# Antibody Fv variants against a bacterial Fido domain-containing protein

Target, a bacterial Fido domain-containing protein: MIPLWVETEVVLAIHDEQLAEHGGAGGIRDRMMLDSALDRPRNRHDLGGCDDICELAACYAFGLARNQGFVDGNKRVSAVVTELFLALNGYDLTANDSDVVRVWTAIAAGEMTEDDITAWIRRFASTSL

Starting antibody Fv: VH: QVQLQESGPGLVKPSETLSLTCTVSGFSVSRGIWHWVRQAPGKGLEWLGVITWKGYTAYNTPFTSRLTISVDTSKNQFSLKLSSVTAADTAVYYCARRLGRVLEHWGQGTLVTVSS VL: EIVLTQSPDFQSVTPKEKVTITCRASQSGYNALHWYQQKPDQSPKLLIKHATTLQSGIPSRFSGSGSGTDFTLTINSLEAEDAATYYCQQWYKLPLTFGQGTKLEIK

Here is the predicted structure of the unmutated complex.
């Protein structure tokens, strides 16, 4: 089962949309770090043999929130891209909005490892059709 | 059985907004993932975008500034709005439902012509 | 984005002959490639999913092969009703993309 990935150009469009809706300074701070965040889940799958959609989603969540590829909006882009990836690959994240905010704040603050994020996603993501 | 039907004006003036609705029967729009695809006369298929049941969207790159896809759960419909249209936007527009990892269910398509 | 290039663009074919249509992807998508058939004035119809899996209700004369970047749709004994345009589509990365199409006509 091959995951459906979210390419950089789609992430950039999501970032523009998030800034338009919520404010913040535009632009990319570090393109290499952004690309690294987007490549990591694909490499985990292709090279590391990971087929776990929840683990791959945690790679997106961690990398996008922590790598600081954008000037602003990294946390919010990370949350949107992670939920989009889960949904496109057959999972519905069932956590309420306040829990999502709390968890992504913790990710951005360096308080959660990728393994912590994976465990949280597995608990709150359910298979959907 | 799931059925999808596109509806909307067949003629839109240049610079205005193209607006289409896909009515879903036999399945709840709030439980699916919904796509729009178009085809200019005599040309190939072009993917426009997708909306998930949580309202998250992803759009094809040329359309990111002009395209909005939305869901109306009370009417069991999802919609497409494409702003600032030109003759290049003349096409048959299809709505489609993802099943698994493929577009399995398609509407019949509706022709939209952009002309003065 | 992943560009899909089909070959040929057009082919005129005699009934009962074998037809081969190719699709080349600009990036490897493993088996995340589908084939659709579209007859005039109709919506696309899924034929082959995941490069090789025949969709339910599709005649066994259709088959798909390939992985990575090179994919093939084969019609082993063409019938008149197979006159249509055929599209490959990748399901590996958003944005989703289609090949430019291959139109088959019957001689």
């Amino acid at each position: 089962m091959i995951p459906l990935w979210v390419e950089t150009e789609v992430v950039l469009a999501i970032h523009d949309e998030q800034l338009a809706e919520h404010g913040g300074a535009g632009g990319i701070r570090d393109r290499m770090m952004l690309d690294s965040a987007l490549d990591r889940p694909r490499n985990r799958h292709d090279l590391g043999g990971c087929d776990d959609i929840c683990e791959l989603a945690a790679c997106y969540a961690f990398g996008l929130a922590r790598n600081q590829g954008f000037v602003d909006g990294n946390k919010r882009v990370s949350a949107v891209v992670t939920e989009l990836f889960l949904a496109l690959n057959g999972y519905d994240l069932t956590a309420n909005d306040s829990d999502v905010v709390r968890v992504w704040t913790a990710i951005a603050a360096g308080e959660m490892t990728e393994d912590d994020i994976t465990a949280w996603i597995r608990r709150f993501a359910s298979t959907s059709l | 059985q799931v059925q999808l039907q596109e509806s909307g004006p067949g003629l839109v003036k240049p610079s205005e907004t193209l607006s289409l609705t896909c009515t879903v029967s036999g399945f709840s729009v709030s439980r699916g993932i919904w796509h729009w695809v178009r085809q200019a006369p005599g040309k190939g298929l072009e993917w426009l975008g997708v909306i998930t049941w949580k309202g998250y969207t992803a759009y094809n790159t040329p359309f990111t500034s002009r395209l909005t896809i939305s869901v109306d759960t009370s009417k069991n419909q999802f919609s497409l709005k494409l702003s600032s249209v030109t003759a290049a936007d003349t096409a048959v527009y299809y709505c489609a439902r993802r099943l698994g990892r493929v577009l399995e269910h398609w509407g019949q398509g509706t022709l939209v012509t952009v002309s003065s | 984005e992943i560009v899909l290039t089909q070959s040929p663009d057009f082919q005129s074919v005699t009934p009962k002959e074998k037809v081969t249509i190719t699709c080349r992807a600009s990036q490897s998508g493993y088996n995340a490639l589908h084939w659709y058939q579209q007859k005039p004035d109709q919506s696309p119809k899924l034929l082959i999913k995941h490069a090789t899996t025949l969709q339910s209700g599709i005649p066994s004369r259709f088959s798909g092969s390939g992985s990575g970047t090179d994919f093939t749709l084969t019609i082993n004994s063409l019938e008149a009703e197979d006159a249509a345009t055929y599209y490959c589509q990748q399901w590996y990365k958003l944005p989703l993309t289609f090949g430019q199409g291959t139109k088959l006509e019957i001689k």

The site combines the target's N-terminal stretch (M1 to V10), a helix carrying V80, E83, L84, A87 and L88, and the strand at D92. Its hydrophobic side chains lie among acidic ones. The light chain mainly covers the N-terminal stretch, and the heavy chain the helix and strand.

Antibody residues carry the prefix H: (heavy) or L: (light), and target residues carry none. Numbering is sequential along each chain. All structures and binding changes here are computed rather than measured. Each round is compared with the reference, the best design so far.

## 1. H:T57->N/L:P95->H

The predicted verdict on H:T57->N/L:P95->H is strongly destabilizing for binding. In the reference, H:T57 in CDR-H2 grazes E17 and L84, and L:P95 in CDR-L3 grazes V10. The variant cannot be placed reliably on the target, which such light contacts do not explain.

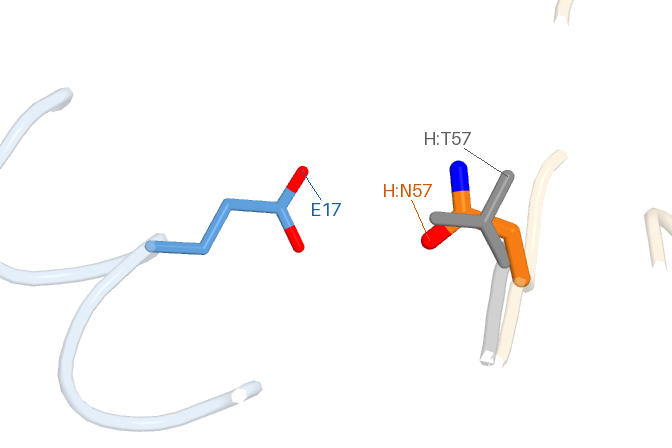
H:T57->N near E17, overlaid on the reference pose, with the old side chain gray, the new one orange and target residues blue. Throughout, dashed lines are the polar contacts of just the one model drawn; the description keeps to bonds found in a majority of the models.

## 2. L:P95->K

Predicted binding after L:P95->K is far worse than that of the reference. No dependable pose emerges. Since the proline hardly reaches V10, its likely role is to hold CDR-L3 in shape by restricting the backbone.

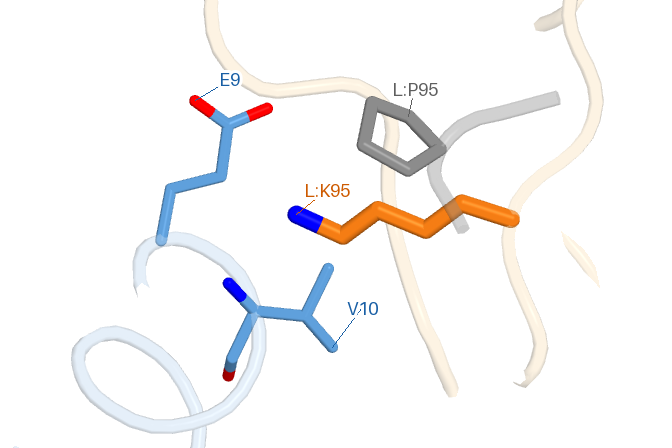
L:P95->K near E9 and V10, overlaid on the reference pose.

## 3. L:N31->L/L:P95->K

Consider L:N31->L/L:P95->K, which is expected to worsen binding greatly. L:N31 in CDR-L1 only brushes I2, and the variant's placement is uncertain. The proline mutation suffices for a large loss, so the leucine's own effect is unclear.

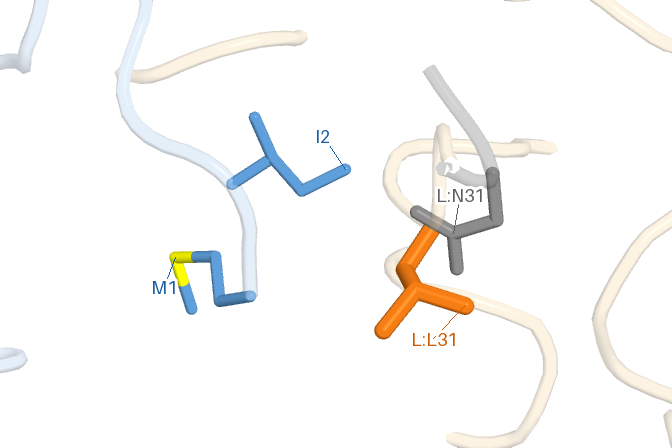
L:N31->L beside M1 and I2.

## 4. L:Y92->N/L:L94->A

In brief, the prediction for L:Y92->N/L:L94->A is far worse. In CDR-L3, L:Y92 rests against I2, W5 and R42, and L:L94 against L4 and L88. Both hydrogen-bond to the target's backbone through their own. The variant lacks a reliable pose, plausibly because smaller side chains surrender hydrophobic contact.

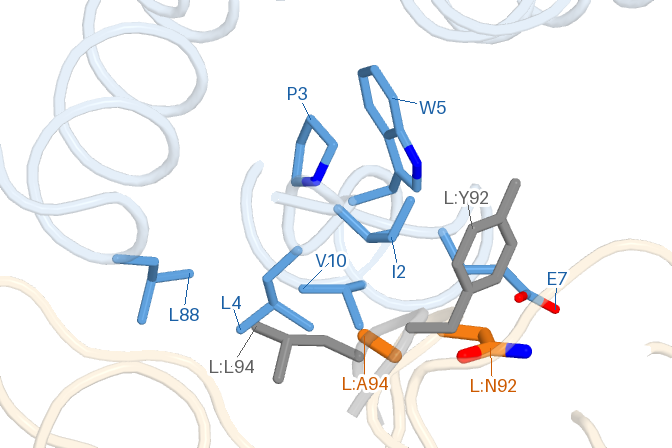
L:Y92->N/L:L94->A near I2, L4, W5 and L88, overlaid on the reference pose.

## 5. H:R101->Q

The bottom line on H:R101->Q is greatly improved predicted binding. In CDR-H3, glutamine keeps arginine's contact with M1 and hydrogen bond to the I2 backbone, but loses the bond to N89. These contacts do not explain the gain, though a neutral side chain may sit more comfortably near the target's amino terminus. This variant becomes the reference.

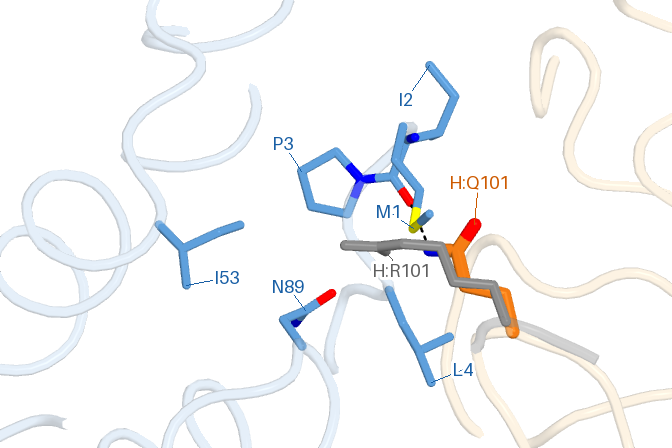
H:R101->Q beside M1, I2 and N89.

## 6. L:L94->P

For L:L94->P, the computed verdict is strongly destabilizing for binding. The leucine contacts L4 and L88 and forms backbone hydrogen bonds with W5 and E7. Proline has less reach and no backbone NH, which may explain why no clear pose remains.

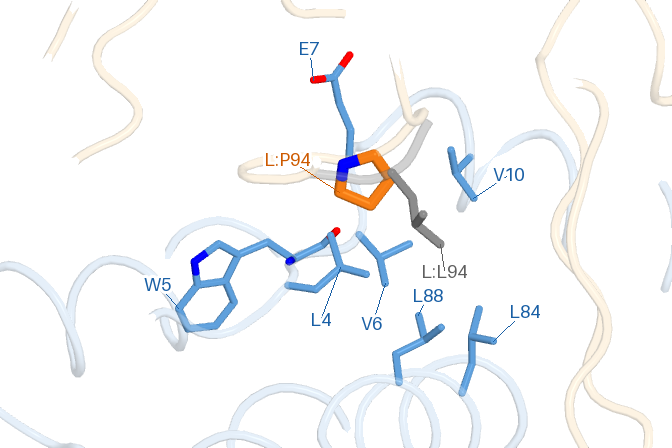
L:L94->P near L4, W5, E7 and L88, overlaid on the reference pose.

## 7. H:R98->G/L:P95->E

After H:R98->G/L:P95->E, modelled binding falls far below that of the reference. There, H:R98 in CDR-H3 hydrogen-bonds to the backbone of A87 and L88, and L:P95 lies against E7. The variant's pose is unresolved. Both loops may loosen, and the glutamate could repel E7.

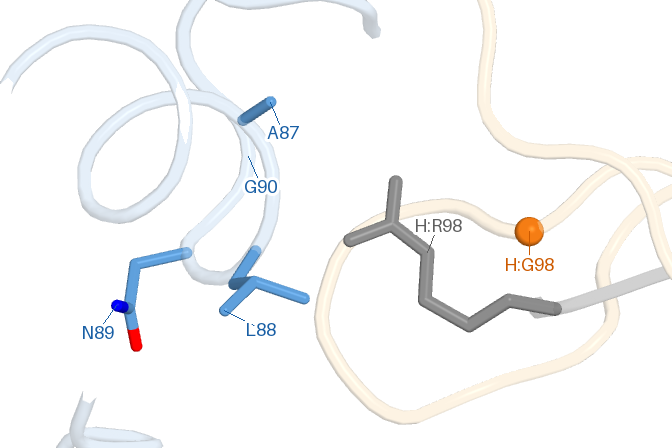
H:R98->G beside A87, L88, N89 and G90.

## 8. L:L94->K

Take L:L94->K, which is predicted to weaken binding sharply. No trustworthy pose results. Lysine would bring a charge to the spot where leucine meets L4 and L88, so this position probably needs a nonpolar side chain.

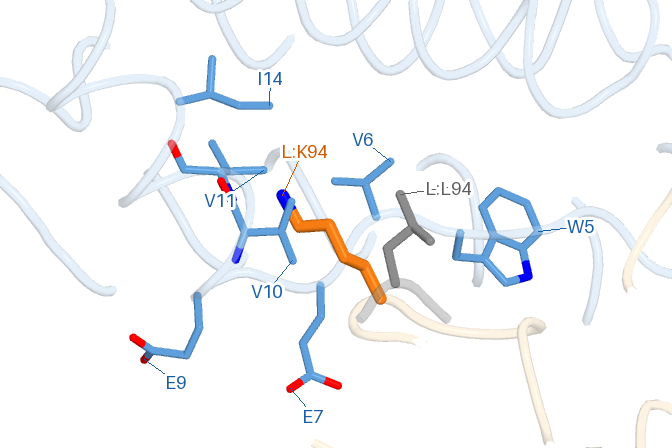
L:L94->K near W5, E7 and V10, overlaid on the reference pose.

## 9. H:W53->S/H:R98->Q

In a word, the prediction for H:W53->S/H:R98->Q is better. Serine in CDR-H2 gives up tryptophan's packing against A87, D92 and S128 but still hydrogen-bonds to D92. Glutamine retains the bond to the A87 backbone and drops that to L88.

Elsewhere, H:T52 gains packing and a hydrogen bond with E83, and H:F27 reaches L129. H:K54 loses its E83 salt bridge and L93 backbone bond, and H:Y56 its hydrogen bond to E83. The smaller side chains may let the heavy chain resettle on the helix, though neither can be credited alone. Both are carried forward.

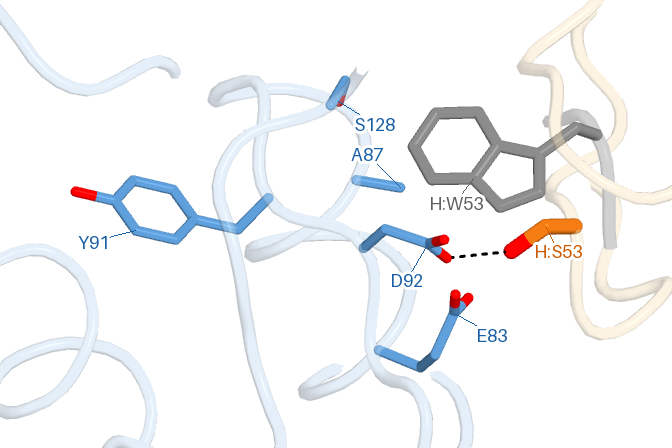
H:W53->S beside A87, D92 and S128.

## 10. H:R97->Y/L:Y92->L

On balance, H:R97->Y/L:Y92->L leaves predicted binding about the same. The CDR-H3 mutation removes a hydrogen bond to the L129 backbone. L:L92 only skims I2 through W5, without tyrosine's packing or backbone bond to W5. These contacts appear dispensable, and the reference stands.

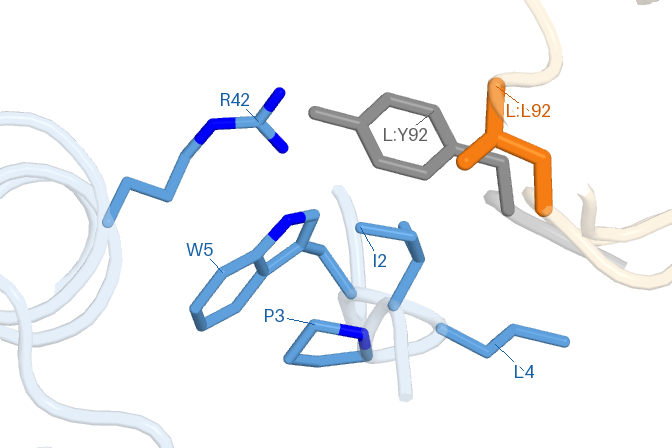
L:Y92->L beside I2, W5 and R42.

## 11. H:T52->D/H:Y59->R

The change H:T52->D/H:Y59->R is modelled as strongly destabilizing for binding. In CDR-H2, H:T52 hydrogen-bonds to E83 and nestles against E83, L84 and A87, whereas H:Y59 scarcely meets E17. The variant has no reliable placement. Repulsion between aspartate and E83 is a plausible cause, although the arginine may contribute.

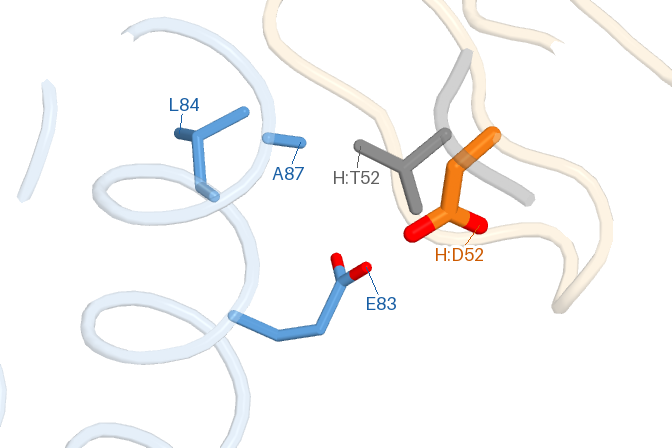
H:T52->D near E83, L84 and A87, overlaid on the reference pose.

## 12. H:I33->T/L:G29->I

Binding after H:I33->T/L:G29->I is predicted to be better than that of the reference. In CDR-H1, isoleucine's packing against A87 gives way to faint contact with A87 and D92. In CDR-L1, glycine brushes I2, while its replacement makes no consistent contact.

H:Q98 gains a bond to the L88 backbone and H:L99 meets S128. The H:F27 contact with L129 and the L:A32 contact with I2 disappear, and L:K93 no longer sits near the like-charged R42. The benefit therefore seems indirect. Both mutations enter the reference.

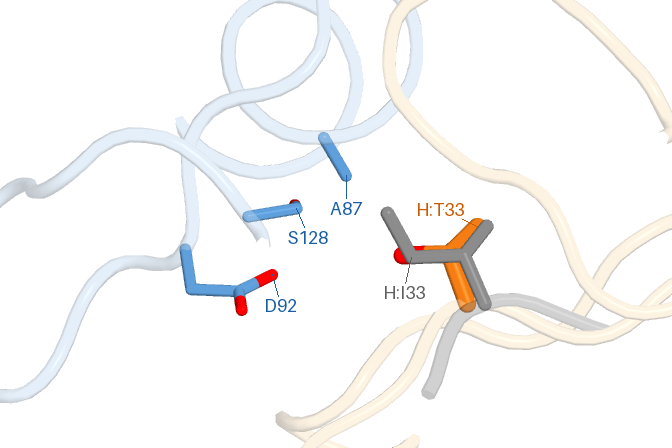
H:I33->T beside A87, D92 and S128.

## 13. H:V50->W/L:K93->Y

Consider H:V50->W/L:K93->Y, which is expected to impair binding severely. H:V50 in CDR-H2 contacts L88, and L:K93 in CDR-L3 forms a salt bridge with E7. The new pose is uncertain, but tryptophan may crowd the helix, and tyrosine cannot supply the charge.

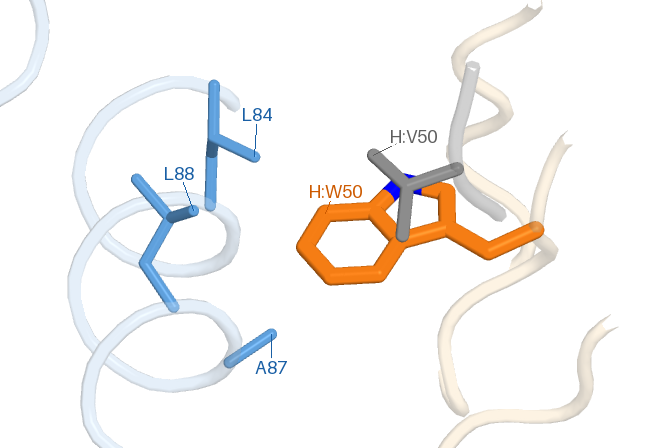
H:V50->W beside L84, A87 and L88.

## 14. H:T33->A/L:Y92->V

One word sums up the prediction for H:T33->A/L:Y92->V: neutral. Alanine sheds threonine's marginal contacts. Valine keeps the backbone bond to W5 but loses tyrosine's packing against I2 and W5 and its hydrogen bond to R42. H:V50 and H:L99 also lose contacts, while a new salt bridge from H:R31 to D92 may compensate. The reference is unchanged.

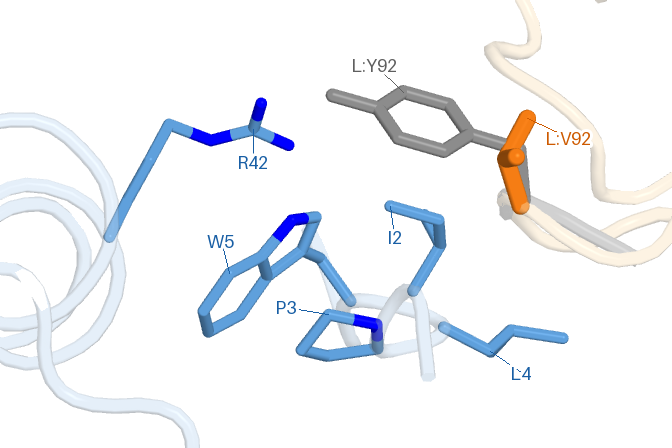
L:Y92->V beside I2, W5 and R42.

## 15. H:Y56->F/L:L94->H

The upshot of H:Y56->F/L:L94->H is poorer predicted binding. Phenylalanine in CDR-H2 preserves tyrosine's packing against V80 and E83. Histidine keeps only V10 of leucine's partners L4, V10 and L88. That makes it the likelier cause, consistent with the other substitutions of L:L94.

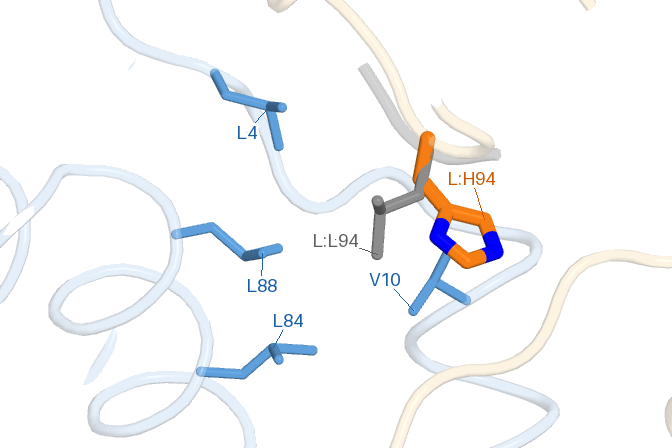
L:L94->H beside L4, V10, L84 and L88.

## 16. H:R31->N/L:W91->M

The predicted verdict on H:R31->N/L:W91->M is strongly destabilizing for binding. The CDR-H1 residue grazes D92 before and after. In CDR-L3, methionine still contacts L4 but lacks tryptophan's hydrogen bond to the L88 backbone. Despite some new contacts elsewhere, H:V50 and H:L99 lose packing, and L:K93 approaches R42. The indole may help seat the interface, though its effect is not isolated.

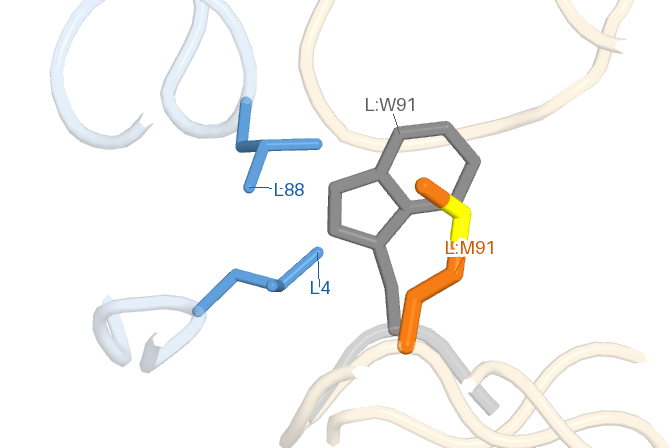
L:W91->M beside L4 and L88.

## 17. H:Y56->L/L:K93->P

Computed binding after H:Y56->L/L:K93->P is far worse than that of the reference. Leucine retains contact with V80 and E83, while proline replaces the E7 salt bridge with simple packing. H:K54 and L:Y92 gain contacts, but H:V50 loses its packing against L88, as does H:T52 against E83 and L84. Both the missing charge and a looser fit on the helix may matter.

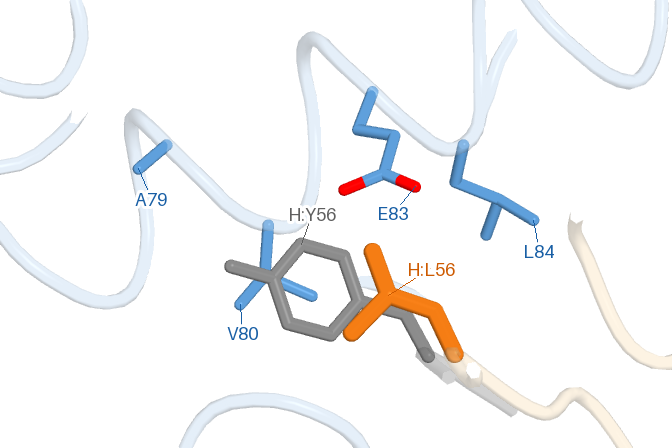
H:Y56->L beside V80, E83 and L84.

## The best design and what the target favors

The best design, from round 12, carries H:I33->T/H:W53->S/H:R98->Q/H:R101->Q/L:G29->I. It is predicted to bind far better than the start, with a confidently modelled interface.

Final sequence: VH: QVQLQESGPGLVKPSETLSLTCTVSGFSVSRGTWHWVRQAPGKGLEWLGVITSKGYTAYNTPFTSRLTISVDTSKNQFSLKLSSVTAADTAVYYCARQLGQVLEHWGQGTLVTVSS VL: EIVLTQSPDFQSVTPKEKVTITCRASQSIYNALHWYQQKPDQSPKLLIKHATTLQSGIPSRFSGSGSGTDFTLTINSLEAEDAATYYCQQWYKLPLTFGQGTKLEIK

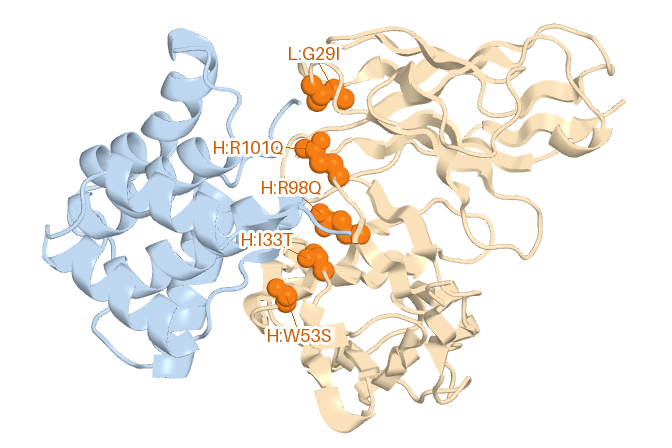
The final complex, with the target pale blue, the binder pale orange and side chains that differ from the start as orange spheres.

In CDR-L3, the predictions favor hydrophobic L:L94 against L4, V10 and L88, with L:P95 probably shaping the loop. Paired mutations also support keeping L:W91, an aromatic hydrogen-bond donor, and positively charged L:K93 opposite E7. L:Y92 appears to tolerate aliphatic replacements.

In the heavy chain, they favor neutral, polar H:Q101 near M1, I2 and N89, and the pair of H:S53 and H:Q98 over their bulkier predecessors. H:T33 and L:I29 also help as a pair, with little direct contact. Compact H:V50 and H:T52 fit against the helix, the latter hydrogen-bonding to E83, while H:Y56 covers V80.

The predictions disfavor replacing L:P95 and making L:L94 smaller, polar or charged. Less directly, they also argue against bulk at H:V50, an acid facing E83 and removal of the salt bridge to E7.